Q: The target is a DUF4411 family protein, and the binder is a 75-residue minibinder.

Target sequence: MVFDINKGKYILDSNSFIAPSRSYYKLEIMPTYWEWLSNHRNDGLVIPKIVYDELINNDDELSRWVKKNLSAIVFRDYEQNPNFWSEYSKVMNYIQNSGYYKNPGIENWMQDTKADPKIIAIAKIYDLQIVTFEQSAGNLSKKNPIKREPKIPDVAAEFGVNCIDLFKLEEFLKMVI

Starting design: MSKKEREERFSEKRREERREFVRRLAEFAKETLRNGSSSDDREFVRFIIRFMRFLGELSDDVEDEIKEVEKALDQ

The two are predicted to dock like this:
Amino acid sequence: MVFDINKGKYILDSNSFIAPSRSYYKLEIMPTYWEWLSNHRNDGLVIPKIVYDELINNDDELSRWVKKNLSAIVFRDYEQNPNFWSEYSKVMNYIQNSGYYKNPGIENWMQDTKADPKIIAIAKIYDLQIVTFEQSAGNLSKKNPIKREPKIPDVAAEFGVNCIDLFKLEEFLKMVI
Amino acid sequence: MSKKEREERFSEKRREERREFVRRLAEFAKETLRNGSSSDDREFVRFIIRFMRFLGELSDDVEDEIKEVEKALDQ
Repeated sequence: MVFDINKGKYILDSNSFIAPSRSYYKLEIMPTYWEWLSNHRNDGLVIPKIVYDELINNDDELSRWVKKNLSAIVFRDYEQNPNFWSEYSKVMNYIQNSGYYKNPGIENWMQDTKADPKIIAIAKIYDLQIVTFEQSAGNLSKKNPIKREPKIPDVAAEFGVNCIDLFKLEEFLKMVI
Repeated sequence: MSKKEREERFSEKRREERREFVRRLAEFAKETLRNGSSSDDREFVRFIIRFMRFLGELSDDVEDEIKEVEKALDQ
């Protein structure tokens, strides 16, 4: 199977794998969830290289599952699209210059290893929904800028990108396990 | 391989990745200036220079890329 971004629908952040593996669907307790997820890996799921690399770095049970089940469908070449650099730079410009954020949160997102702004850029370019457990910080205000790192739902909304959580994804894919 | 040797290899790979990332930002900035010269385009490139400088504080091996964009902005 060759990965095809044009069939993509949902881009997942790292915590959409990590949180269930540590709590809701521990691999040793609920292997049927992970079998289900593997069987649906070609149903519009997009796992960008930056997320894949983060997941495999830990050399734990989840890392081994990810290598075995997802490596062939990783979206690796998004940086070859000039539109990625354009949208990524617009996201970063917004974070620094919108007036809603201040350090250290801004500098957290300015790390070249931070997946969040890249996920938003990719989702914008390819018309994907972001799958994340992150919660909005609430009302944004230029009077009281946020010192903490920006939250994906708040920034994605600025760029017209919709967010859902993993449980909503399971509903859309009609999970019965 | 020792723990120190693994950490040194990881650090070297990380610096190489950061340099490539900065190089791609620099290429994008220079292309923006070639395709347009509005005050908005120039201000956007000034932001990219500040961003590359932030990344350069994490690693000293990107100064040439930053200078290339600064030179292009001054033209």

How does this design sit on the target?

A: It makes contact through two helices. On the first, Arg14 and Arg18 form salt bridges with target Asp112, while Phe21, Arg24, Leu25 and Phe28 gather around target Trp85. On the second, Phe44, Phe47, Phe51, Phe54 and Leu55 cover a strip of the target running from Ser89 and Asn93 past Met92 to Met110 and Asp112. All structures and outcomes here are computed predictions, with no laboratory measurement behind them.

Q: Call the best design at any point the parent sequence. How does the first step, Arg24Thr with Phe44His and Leu58Trp, change binding?

A: It sharply erodes predicted binding, so the parent sequence stands. Binder Thr24 still rests on target Trp85 but lacks the arginine's hydrogen bond to the backbone of target Glu79. Binder His44 gains a hydrogen bond to target Ser89 and gives up the packing against Asn93. Binder Leu58 grazes target Gln111, whereas the tryptophan finds no lasting partner. The loss cannot be assigned to any one mutation.

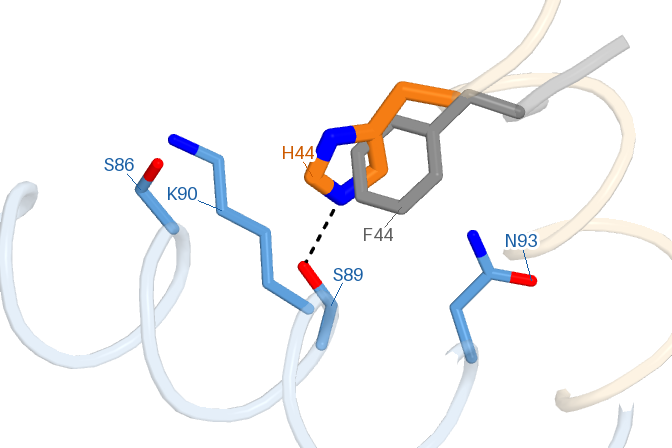
Phe44His near target Ser89, Lys90 and Asn93, with the old side chain gray, the new one orange and target residues blue. In every panel, a dashed line is a polar contact in that particular model; the text counts only contacts that most of the models share.

Q: Imagine a binder that differs from the parent sequence only by Arg24Gly. How would its affinity compare?

A: Its predicted affinity is higher, and the mutation is kept. This first-helix position loses its hydrogen bond to target Glu79 and now only brushes Trp85, so the contacts do not explain the gain. Possibly removing a long side chain lets the helix settle more comfortably against the target.

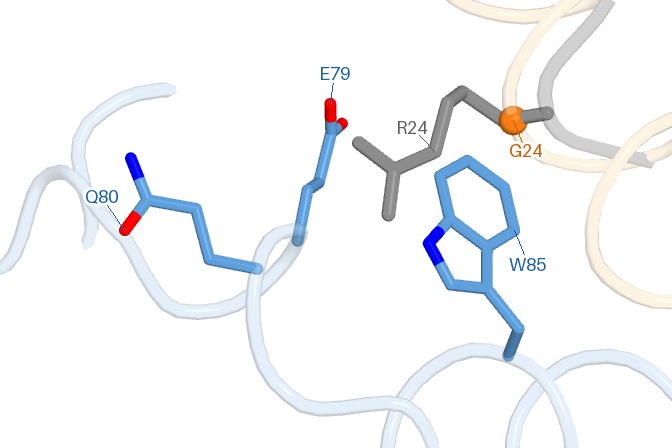
Arg24Gly beside target Glu79, Gln80 and Trp85.

Q: True or false: Phe51Ile would cost the binder some of its binding.

A: False; it gains binding in the prediction, and Ile51 joins Gly24 in the parent sequence. From the second helix, the phenylalanine reaches target Tyr88, Met92 and Met110, while isoleucine keeps only Met92. However, binder Ile48 now meets target Ser89, and binder Leu55 meets target Gln111. A smaller hydrophobic side chain may allow its neighbours to come closer.

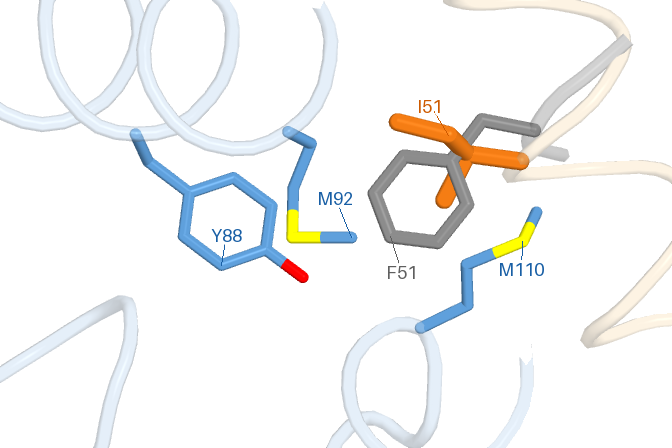
Phe51Ile with target Tyr88, Met92 and Met110.

Q: Here is a claim: the Phe47Arg variant and the parent sequence bind about equally. True or false?

A: False; the variant is predicted to bind far worse and is dropped. Binder Phe47, in the second helix, lies against target Met92, Asn93 and Gln96. The arginine variant cannot be placed reliably, so its contacts are unknown. A long, charged side chain plausibly fits poorly on this uncharged patch.

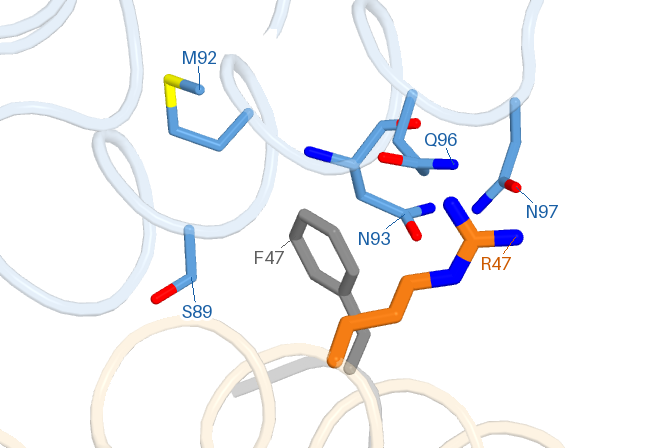
Phe47Arg laid onto the earlier design's pose, near target Met92, Asn93, Gln96 and Asn97.

Q: True or false: combining Phe10Ile, Arg50Lys and Phe54Leu changes binding very little.

A: False; modelled binding deteriorates greatly, and none is kept. Binder position 10 loses a faint contact with target Asn57. Position 50 still skims target Gln96 but no longer Met110. Binder Leu54 holds on to target Glu107 and Met110 but misses Gln111, which the phenylalanine reaches. The broad ring may matter there, though this step does not isolate it.

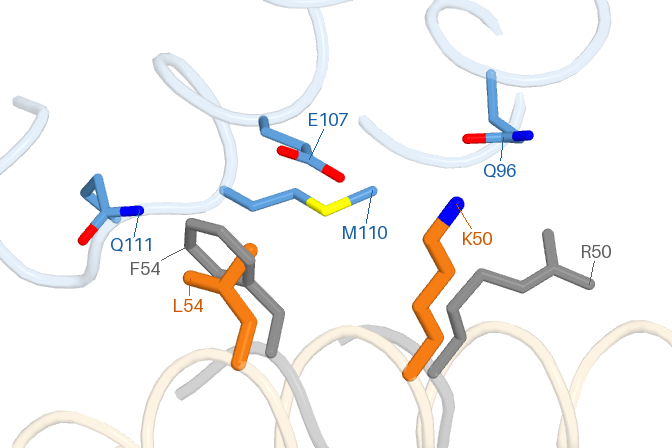
Phe54Leu and Arg50Lys with target Gln96, Glu107, Met110 and Gln111.

Q: Briefly, what does Gly24Tyr do to binding?

A: It severely erodes predicted binding, so Gly24 stays. The glycine sits just within reach of target Trp85, and with tyrosine there is no dependable bound arrangement to inspect. Since glycine outperforms both arginine and tyrosine, a reasonable inference is that this part of the first helix has little room for bulk.

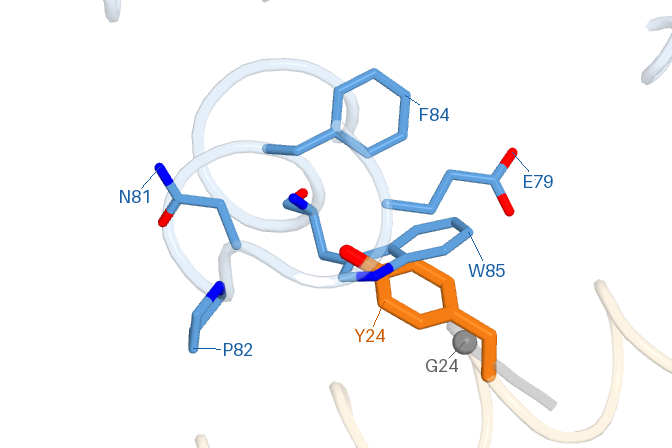
Gly24Tyr laid onto the earlier design's pose, near target Glu79, Pro82, Phe84 and Trp85.

Q: Suppose the only difference from the parent sequence is Leu55Phe. How does affinity compare?

A: Expected affinity is much lower, and the leucine remains. Binder Leu55, on the second helix, nestles against target Gln111 and Asp112, while the phenylalanine variant has no trustworthy placement. Both side chains are hydrophobic, so the difficulty may lie in the size and shape of the rigid ring.

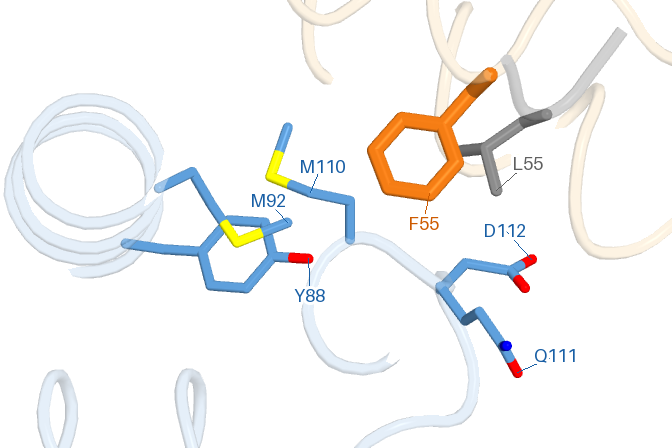
Leu55Phe with target Tyr88, Met110, Gln111 and Asp112.

Q: True or false: Arg14Ile would give up some binding.

A: True, a great deal of predicted binding is lost, and Arg14 is retained. Isoleucine preserves this first-helix position's packing against target Thr113 but cannot form the salt bridge to Asp112. A new contact between binder Phe10 and target Asn57 does not make up the difference. That suggests the positive charge beside the aspartate is valuable.

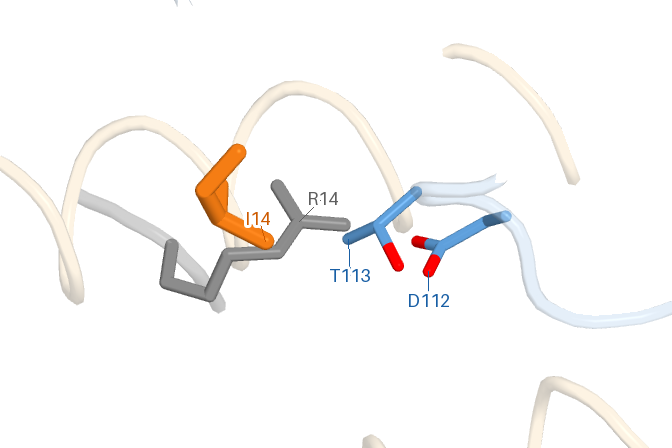
Arg14Ile beside target Asp112 and Thr113.

Q: Would it be true to say that the Phe44Thr variant and the parent sequence bind about equally?

A: Yes, they are predicted to bind about equally, and the parent sequence is unchanged. Binder Phe44 spreads over target Ser89, Lys90 and Asn93, whereas threonine only grazes Asn93. Nearby, binder Phe47 trades target Met92 for Asn97. Despite its contacts, the ring at position 44 appears dispensable.

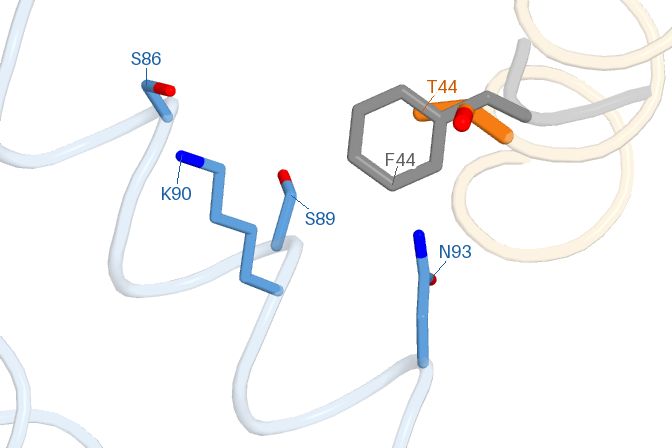
Phe44Thr near target Ser89, Lys90 and Asn93.

Q: True or false: Phe28Asn makes very little difference to binding.

A: False; computed binding deteriorates sharply, so the mutation is discarded. Binder Phe28, in the first helix, leans on target Trp85 and Ser86. Asparagine still touches Trp85 and adds a hydrogen bond to target Ser89, but loses Ser86. A small amide probably cannot replace the broad surface that an aromatic ring offers a tryptophan, even with the added bond.

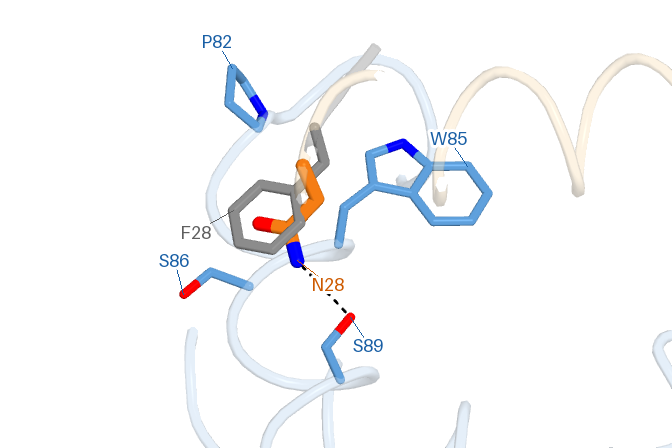
Phe28Asn with target Trp85, Ser86 and Ser89.

Q: In short, how do Phe28Tyr, Phe44Ile and Phe47Thr together change binding?

A: They boost predicted binding, and all three enter the parent sequence. Binder Tyr28 keeps the ring against target Trp85 and Ser86 and adds a hydrogen bond to Ser86. Binder Ile44 covers target Ser89, Lys90 and Asn93, as phenylalanine does. Binder Thr47 preserves the packing with target Met92, Asn93 and Gln96 while hydrogen bonding to Asn93 and Asn97.

Elsewhere, binder Glu43 now touches and hydrogen bonds to target Asn93, and binder Arg50 settles against target Gln96. Hydroxyl groups suit serine and asparagine partners, so the gain may come from adding polar bonds without sacrificing packing. No single mutation can take the credit.

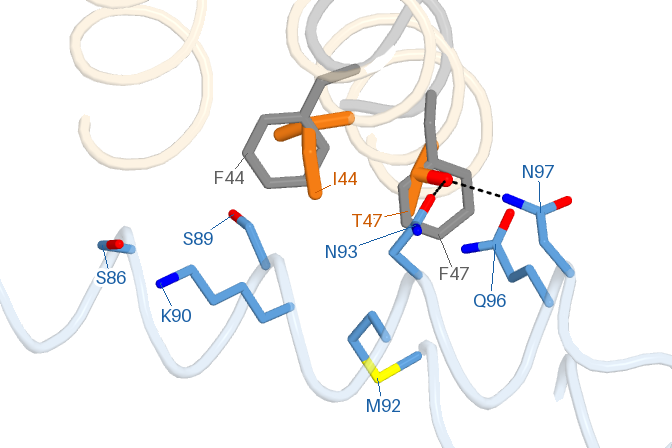
Phe47Thr and Phe44Ile with target Ser89, Lys90, Met92, Asn93, Gln96 and Asn97.

Q: Picture that parent sequence with just Glu43Asn added. Where would its affinity stand?

A: Predicted affinity is comparable, and Glu43 stays. The shorter asparagine on the second helix loses the hydrogen bond to target Asn93 and hardly reaches that residue, while binder Ile51 picks up target Met110. Either the bond contributes little or the new packing offsets its loss.

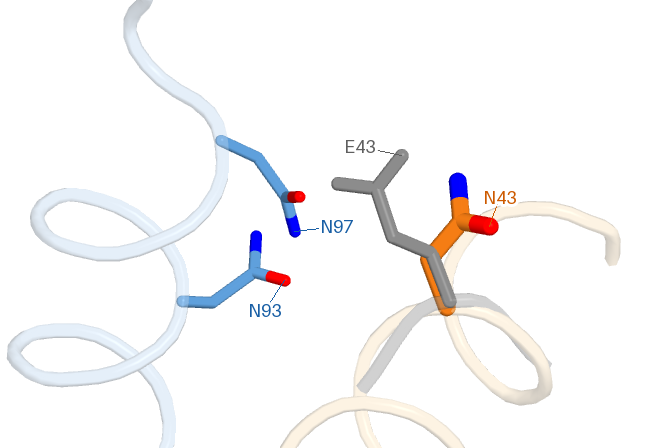
Glu43Asn beside target Asn93 and Asn97.

Q: True or false: Lys67Arg would cost some binding.

A: False; modelled binding is retained at about the same level, and the mutation is not adopted. Position 67 lies on the binder's third helix, where neither side chain makes a lasting target contact. Little change is consistent with swapping one positive residue for another away from the interface.

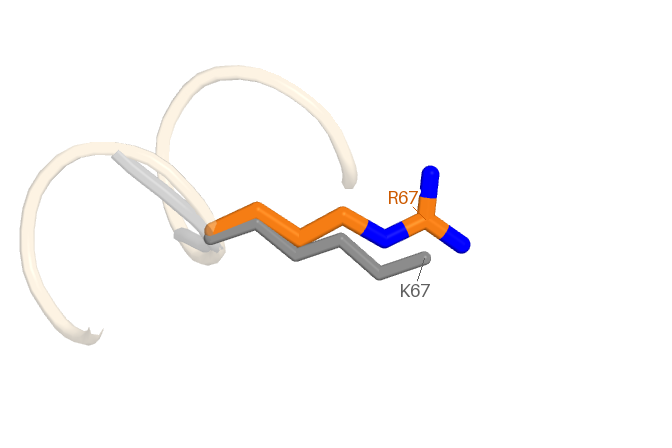
Lys67Arg, with no target residue close enough to be drawn.

Q: Another claim: a variant with Glu17Arg, Arg18Thr and Leu73His binds about as well as the parent sequence. True or false?

A: False; it is predicted to bind worse and is set aside. On the first helix, Glu17 forms a salt bridge with target Lys49 but sits near the like-charged Asp53; Arg17 pairs with target Glu79 instead. Binder Thr18 stays against target Asp112, with a hydrogen bond replacing the arginine's salt bridge. Position 73, on the third helix, has no stable target contact either way.

Binder Glu43 and Ile51 also gain contacts with target Asn97 and Met110, respectively. Losing the charge pair at Asp112 could outweigh these, echoing Arg14Ile, but this step cannot separate the mutations.

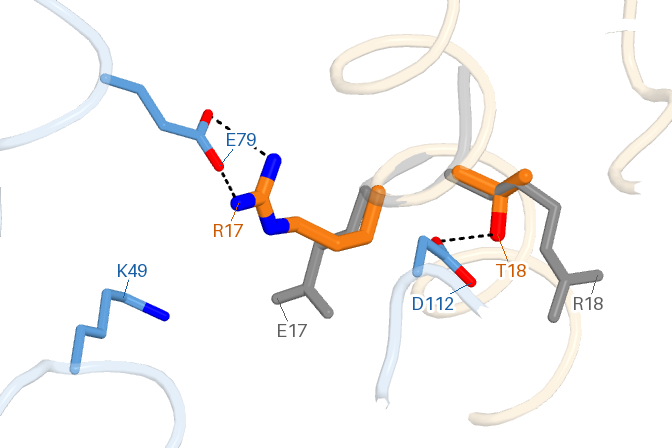
Glu17Arg and Arg18Thr with target Lys49, Glu79 and Asp112.

Q: True or false: Leu25Glu, Arg50Phe and Phe54Leu together change binding very little.

A: False; predicted binding deteriorates greatly, and the parent sequence stands. In the parent, Leu25 lies against target Trp85 and Tyr88, Arg50 against target Gln96, and Phe54 against target Glu107, Met110 and Gln111. The variant's position on the target is too uncertain to read contacts from. Burying a negative charge against aromatic rings is a plausible penalty. Phe54Leu also appears in an earlier losing combination, but never alone, so its own effect is unresolved.

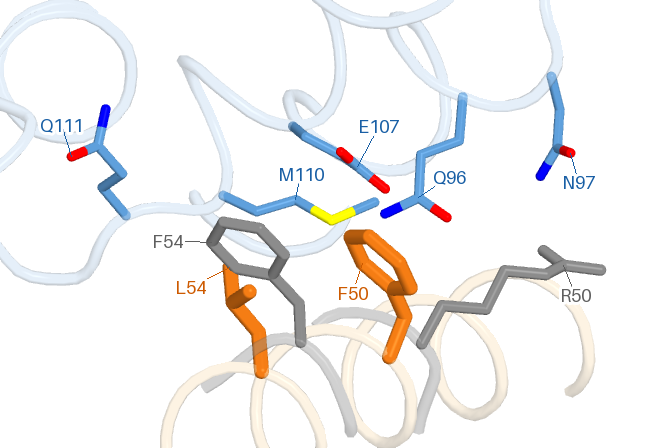
Phe54Leu and Arg50Phe laid onto the earlier design's pose, near target Gln96, Glu107, Met110 and Gln111.

Q: Which design comes out best overall?

A: The one carrying Arg24Gly, Phe28Tyr, Phe44Ile, Phe47Thr and Phe51Ile. It is predicted to bind far better than the start, and its interface is modelled with confidence.

Final design: MSKKEREERFSEKRREERREFVRGLAEYAKETLRNGSSSDDREIVRTIIRIMRFLGELSDDVEDEIKEVEKALDQ

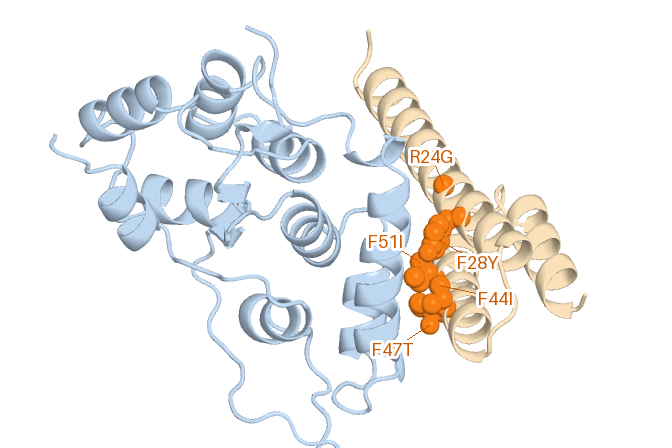
The whole final complex, with the target pale blue, the binder pale orange and the side chains that differ from the start as orange spheres.

Q: What does this target want from a binder?

A: On the binder's first helix, the predictions favor arginine facing target Asp112, most clearly at position 14 and probably at 18. Around target Trp85 and Tyr88 they favor a hydrophobic surface made of Phe21, Leu25 and an aromatic ring at 28, although Phe21 is never varied and Leu25 changes only in combination. Glycine does best among the residues tried at 24.

On the second helix, they favor compact hydrophobic side chains: Ile51 against target Met92, and Leu55 against target Gln111 and Asp112. Binder Phe54 may be worth keeping over target Met110. Threonine at 47, bonding to target Asn93 and Asn97, is favored in the company of binder Tyr28 and Ile44. Binder positions 43, 44 and 67 look more tolerant.

The predictions argue against bulk at binder position 24, phenylalanine at 55, arginine at 47, and removing either the charge at 14 or the ring at 28. New hydrogen bonds appear most useful when the existing packing and salt bridges survive alongside them.